# A nanobody against a Variovorax DUF3297 protein

How does one binder satisfy a surface that is greasy, acidic and basic within a short distance? That was the problem posed by this site on a DUF3297 family protein from Variovorax sp., where hydrocarbon side chains sat among carboxylates, beside a loop bearing lysines. Every structure and outcome here came from computation, with nothing measured at the bench.

The target: MTDAIERPPLPDHLSIDARSPHHVAAVFEHDIGIRFNGKDRTDVEEYCISEGWIKVPAGRALDRKGKPLLIKLKGRVEVFYR

The starting nanobody: QVQLVESGGGLVQAGGSLRLSCAASGYTYSIYAMGWFRQAPGKEREGVAAMLLGVGITLYADSVKGRFTISRDKGKNTVYLQMDSLKPEDTATYYCAAGTGISGAYRPDHWGQGTQVTVSS

Numbering ran sequentially along each chain, without an antibody numbering scheme. A script chose the replacements, all in the binder, and each variant faced the incumbent, the best design so far.

## 1. Across the three loops

Introduced into the binder, p.Tyr27Asn, p.Tyr29Arg, p.Ile57Arg and p.Gly101Asp gave a predicted affinity that was severely compromised. The tyrosines had rested on the target's loop around Pro68, Ile57 on its Glu29, and Gly101 had grazed its Glu45. An aspartate there might repel that carboxylate, but no reliable pose emerged to check this.

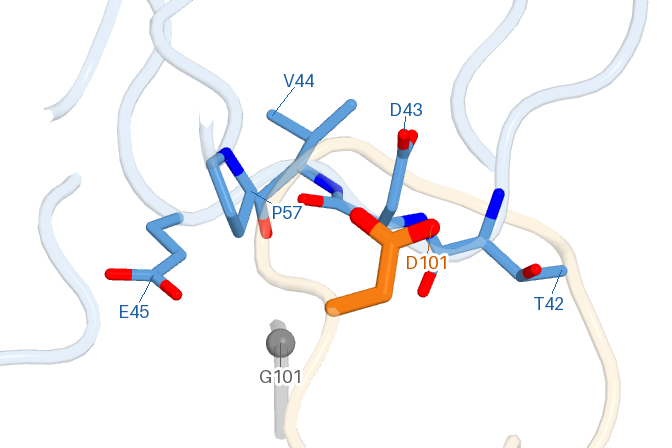
p.Gly101Asp overlaid on the earlier pose near target Val44 and Glu45, with the old side chain gray, the new orange and target residues blue. Throughout, dashed lines are the polar contacts of just the one model drawn; the text counts only contacts that most of the models share.

## 2. CDR2 and the CDR3 tip

With p.Leu59Val, p.Gly101Arg, p.Ile102His and p.Ser103Asp, modelled engagement of the target waned sharply. Consider the binder's Ile102: it had nestled among the target's Leu14, Ile16, Phe28, Ile32, Ile34 and Tyr47, with a backbone hydrogen bond to Val44. Polar histidine plausibly suited that pocket poorly, though the placement was too uncertain to single it out.

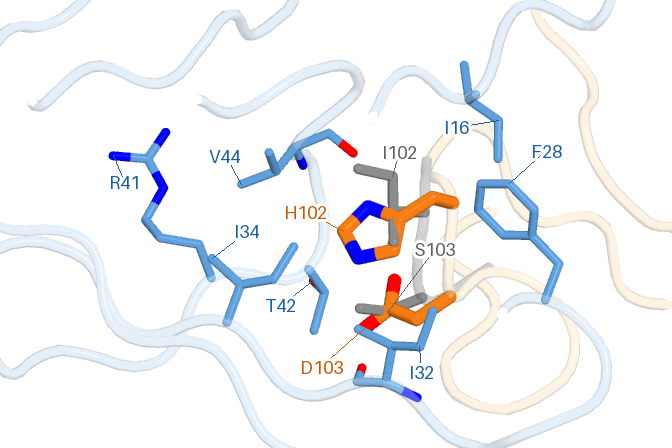
p.Ile102His and p.Ser103Asp overlaid on the earlier pose, near target Ile16, Phe28 and Ile32.

## 3. Positions 101 and 102

The pair p.Gly101Asp and p.Ile102Leu was likely a major setback, with no dependable pose. Leucine is as greasy as isoleucine but branches farther from the backbone. Either the pocket distinguished those shapes, or the neighboring aspartate was unwelcome, or both.

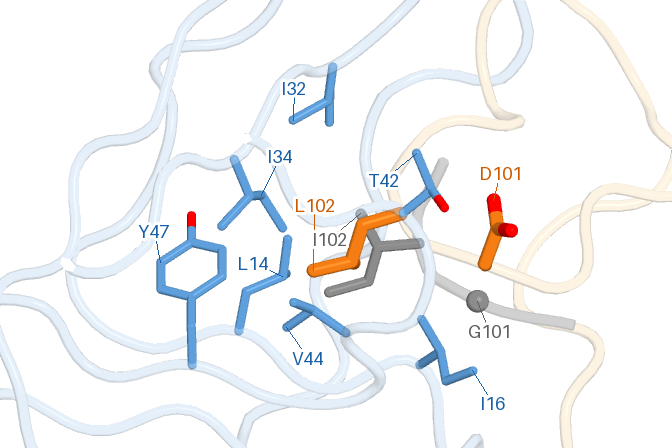
p.Ile102Leu and p.Gly101Asp with target Leu14, Ile34 and Val44.

## 4. Two aromatic replacements

For p.Tyr29Phe with p.Gly101Tyr, we expected binding far weaker than the incumbent's. The binder's Tyr29 had lain against target Lys67 and Pro68, and phenylalanine kept its ring. The bigger change replaced glycine beside target Val44, so I suspected crowding, although the model offered no firm pose.

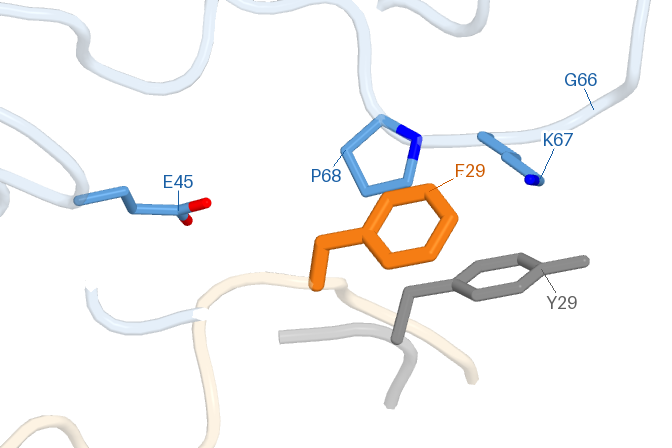
p.Tyr29Phe overlaid on the earlier pose, beside target Lys67 and Pro68.

## 5. Positions 55 and 106

The predicted effect of p.Val55Leu and p.Tyr106Arg was reduced engagement. Binder Val55 had only brushed target His23, whereas Tyr106 had covered His30 and Asp31 and hydrogen-bonded to the Glu29 backbone. Arginine might seem a natural partner for those acids, yet no convincing complex formed.

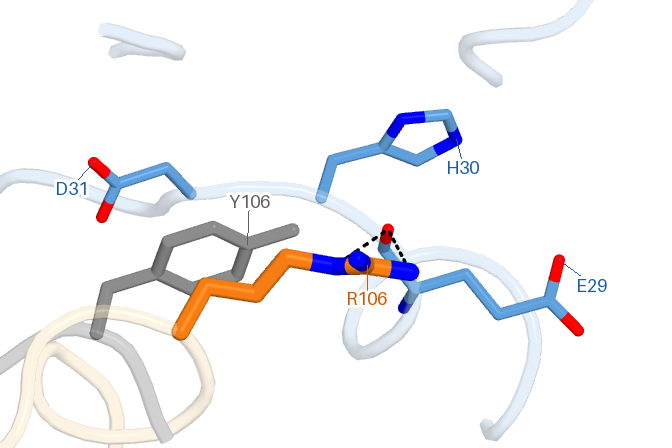
p.Tyr106Arg beside target Glu29, His30 and Asp31.

## 6. CDR1 and the CDR3 tip

Together, p.Tyr27Asp, p.Ser30Asn, p.Ile102Thr and p.Ser103Gly left predicted affinity badly compromised and the pose unresolved. Threonine kept isoleucine's branching but offered less hydrocarbon to the pocket. Glycine removed the binder's Ser103 hydroxyl, which had bonded to the target's Ile32 backbone. Either loss could have mattered, as could losing the Tyr27 ring.

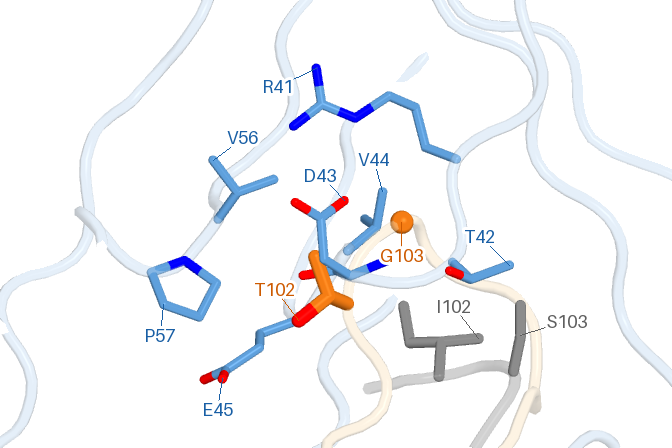
p.Ile102Thr and p.Ser103Gly overlaid on the earlier pose, near target Thr42, Val44 and Glu45.

## 7. CDR2 and later CDR3

With p.Leu52Ile, p.Ile57Thr, p.Tyr106Lys and p.Pro108Phe, computed engagement waned. The binder's Leu52 and Ile57 had leaned on target Phe28 and Glu29, while Pro108 had made no lasting contact. Again a flexible cation replaced the ring at 106, but without a trustworthy pose the cause stayed open.

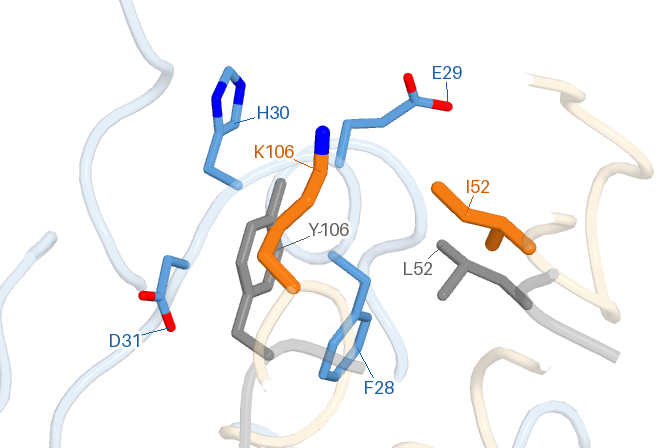
p.Tyr106Lys and p.Leu52Ile with target Phe28 through Asp31.

## 8. Positions 29, 30, 101 and 102

Combining p.Tyr29Phe, p.Ser30Gly, p.Gly101Ser and p.Ile102Pro was likely a severe setback. Proline lacks an amide hydrogen and constrains the backbone, so it may have disrupted both the pocket packing and the bond to target Val44. No settled pose was available to confirm that.

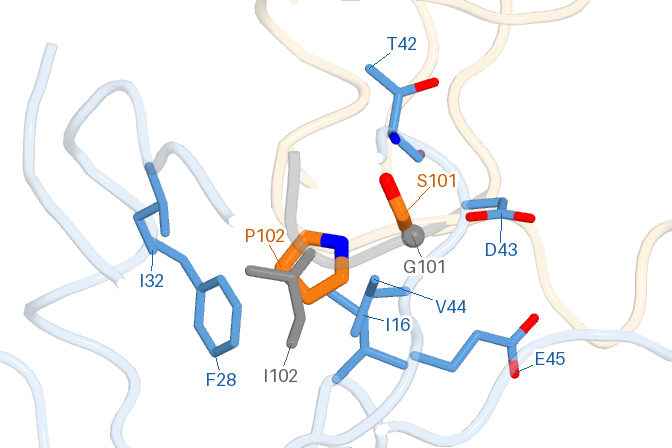
p.Ile102Pro and p.Gly101Ser overlaid on the earlier pose, near target Ile16, Ile32 and Val44.

## 9. Position 32

For p.Tyr32Phe, we expected stronger binding than the incumbent's. The tyrosine had touched target Ile16; phenylalanine kept that contact and also reached Phe28. Removing the hydroxyl presumably let the ring settle against these nonpolar neighbors without burying a polar group. This variant became the incumbent.

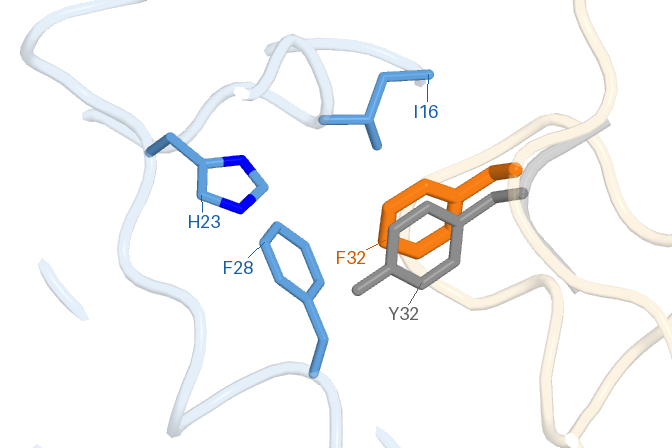
p.Tyr32Phe with target Ile16, His23 and Phe28.

## 10. Position 107

The effect of p.Arg107Gly on modelled engagement was a steep reduction, with no credible pose. The binder's arginine had formed a salt bridge with target Asp31 and lain against Thr42 and Arg82. Its contribution apparently outweighed any repulsion from Arg82, although glycine could also have loosened the loop.

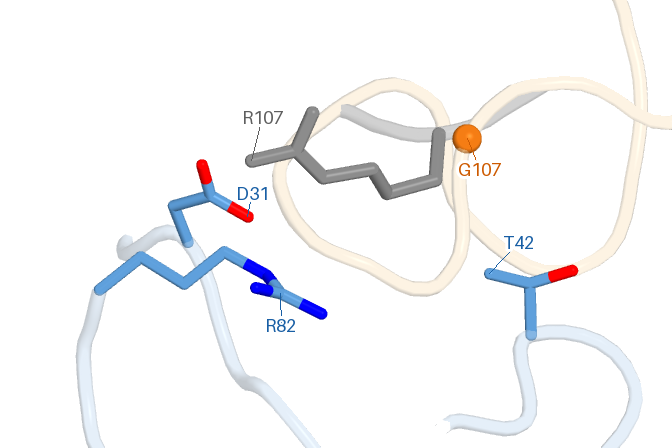
p.Arg107Gly overlaid on the earlier pose, near target Asp31, Thr42 and Arg82.

## 11. Positions 32 and 106

Introducing p.Phe32Tyr and p.Tyr106Arg gave a greatly compromised predicted affinity. Notice that this was simply the starting sequence with arginine at 106, and unlike the start, it found no clear pose. Besides surrendering phenylalanine's gain, it seemingly suffered from losing the ring over target Glu29, His30 and Asp31.

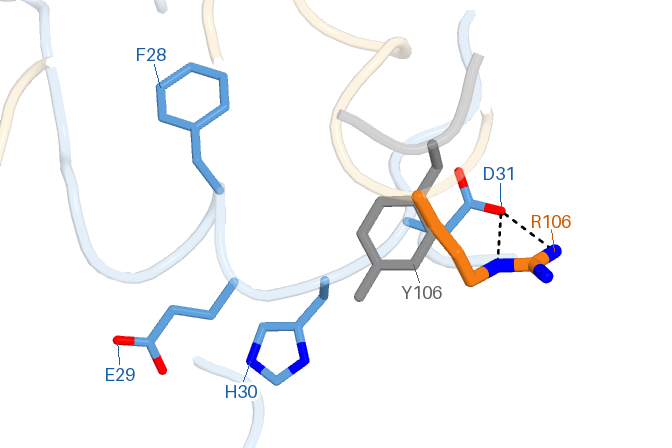
p.Tyr106Arg with target Phe28, Glu29, His30 and Asp31.

## 12. CDR2 and CDR3 together

With p.Leu52Met, p.Val55Leu, p.Ile102Tyr and p.Tyr106Val, predicted engagement fell away dramatically. Tyrosine may have been too bulky for the pocket that held binder Ile102, and valine too short to cover target His30 and Asp31. Both remained guesses, since the binder could not be placed with confidence.

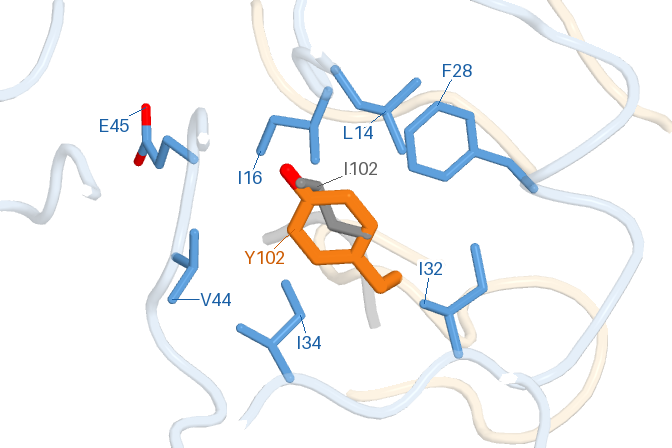
p.Ile102Tyr among target Leu14, Ile16, Phe28 and Ile34.

## 13. Positions 29 and 30

The pair p.Tyr29Arg and p.Ser30Arg was likely an improvement, and it was carried forward. Binder position 29 gave up its contact with target Lys67 and merely skimmed Gly66, while position 30 stayed against Pro68. These contacts did not explain the gain or say which arginine supplied it.

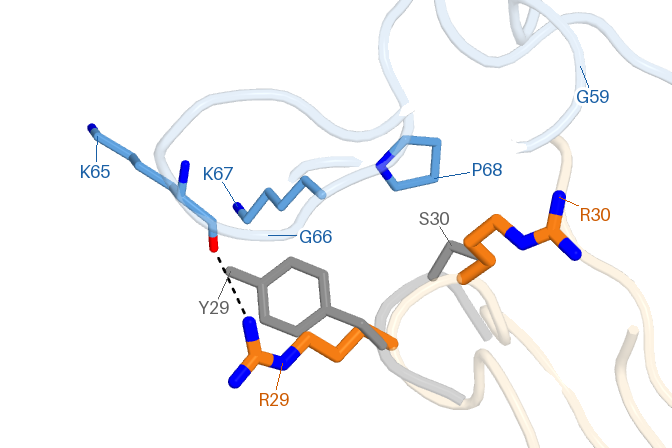
p.Tyr29Arg and p.Ser30Arg beside target Gly66, Lys67 and Pro68.

## 14. Position 57

For p.Ile57Tyr, we expected weaker binding than the incumbent's. Yet the tyrosine kept isoleucine's packing against target Glu29 and added a hydrogen bond to it. Why no reward? Perhaps that bond merely replaced one to water, while the larger ring fitted less comfortably.

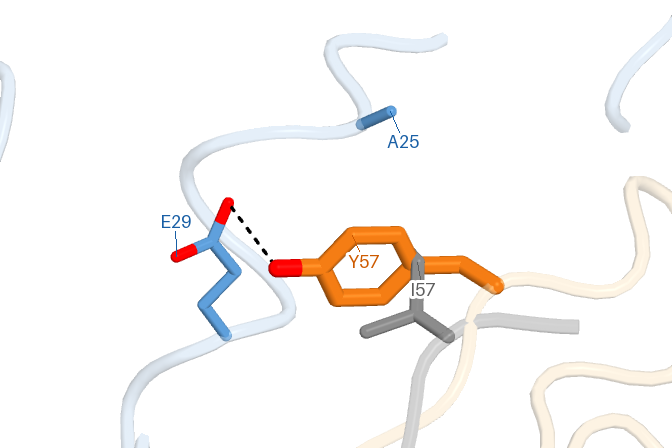
p.Ile57Tyr near target Ala25 and Glu29.

## 15. Positions 27, 57, 100 and 106

The combined effect of p.Tyr27Phe, p.Ile57Leu, p.Thr100Ile and p.Tyr106Met was reduced predicted engagement. The pose shifted: binder position 27 left target Arg60 and Leu62, and position 57 traded Glu29 for a glancing touch on Ala25. Ile100 stayed peripheral, and Met106 kept the packing but lost the hydrogen bond. Binder Arg29 picked up target Pro57 and Pro68 as Arg30 left Pro68, so the cost could not be assigned to one replacement.

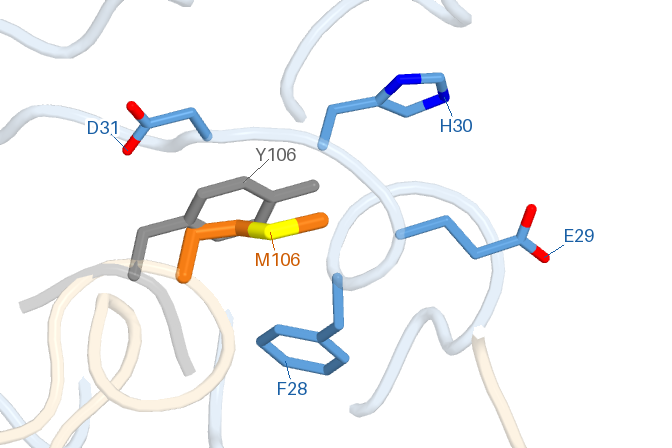
p.Tyr106Met beside target Glu29, His30 and Asp31.

## 16. Positions 27, 57, 59 and 106

Introduced together, p.Tyr27Pro, p.Ile57Thr, p.Leu59Ile and p.Tyr106Phe gave an improved predicted affinity, and all were kept. Binder Pro27 lost target Arg60 and only grazed Leu62, while Thr57 and Ile59 both stayed against Glu29. Phe106 still covered target Glu29, His30 and Asp31, suggesting that the ring mattered more than the lost hydrogen bond. No new contact accounted for the gain.

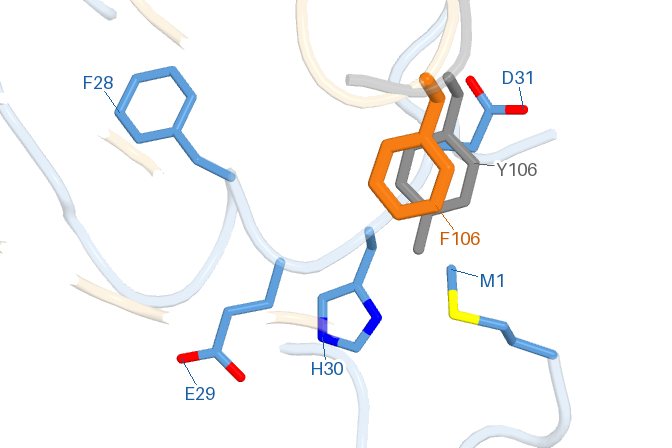
p.Tyr106Phe with target Phe28, Glu29, His30 and Asp31.

## What the predictions favored

That last variant was the overall best, with a confidently modelled interface and predicted binding far better than the start's.

Its sequence: QVQLVESGGGLVQAGGSLRLSCAASGPTRRIFAMGWFRQAPGKEREGVAAMLLGVGTTIYADSVKGRFTISRDKGKNTVYLQMDSLKPEDTATYYCAAGTGISGAFRPDHWGQGTQVTVSS

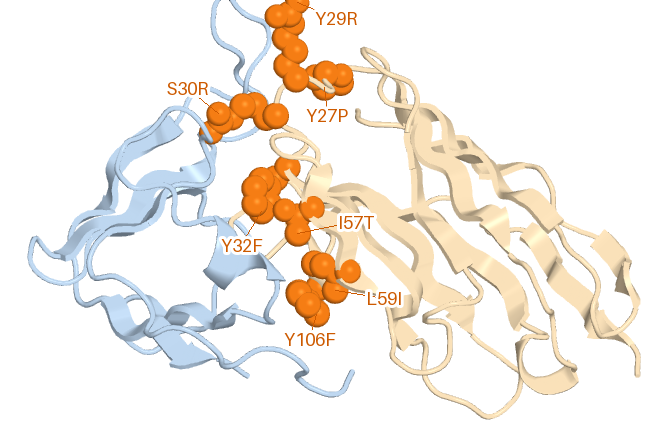
The final complex, with the target pale blue, the binder pale orange and side chains differing from the start as orange spheres.

So what did this target want? The predictions favored a compact hydrophobic anchor, binder Ile102, in the pocket lined by target Leu14, Ile16, Phe28, Ile32 and Ile34, with glycine before it and Ser103 bonding to the target's backbone. Every variant altering 101 or 102 fared far worse, though neither was changed alone.

Around that anchor, they favored nonpolar Phe32 and Leu52 against target Phe28, an aromatic ring at 106, and Arg107 paired with target Asp31. Modestly sized Thr57 and Ile59 sat against target Glu29. At the edge, binder Arg29 ended up hydrogen-bonded to the target's Lys65 backbone and Arg30 rested on Pro68, while the ring at 27 proved dispensable.

They argued against disturbing the CDR3 tip, stripping the side chain from 107, placing tyrosine at 57, or putting a cation at 106 merely because acids lay nearby.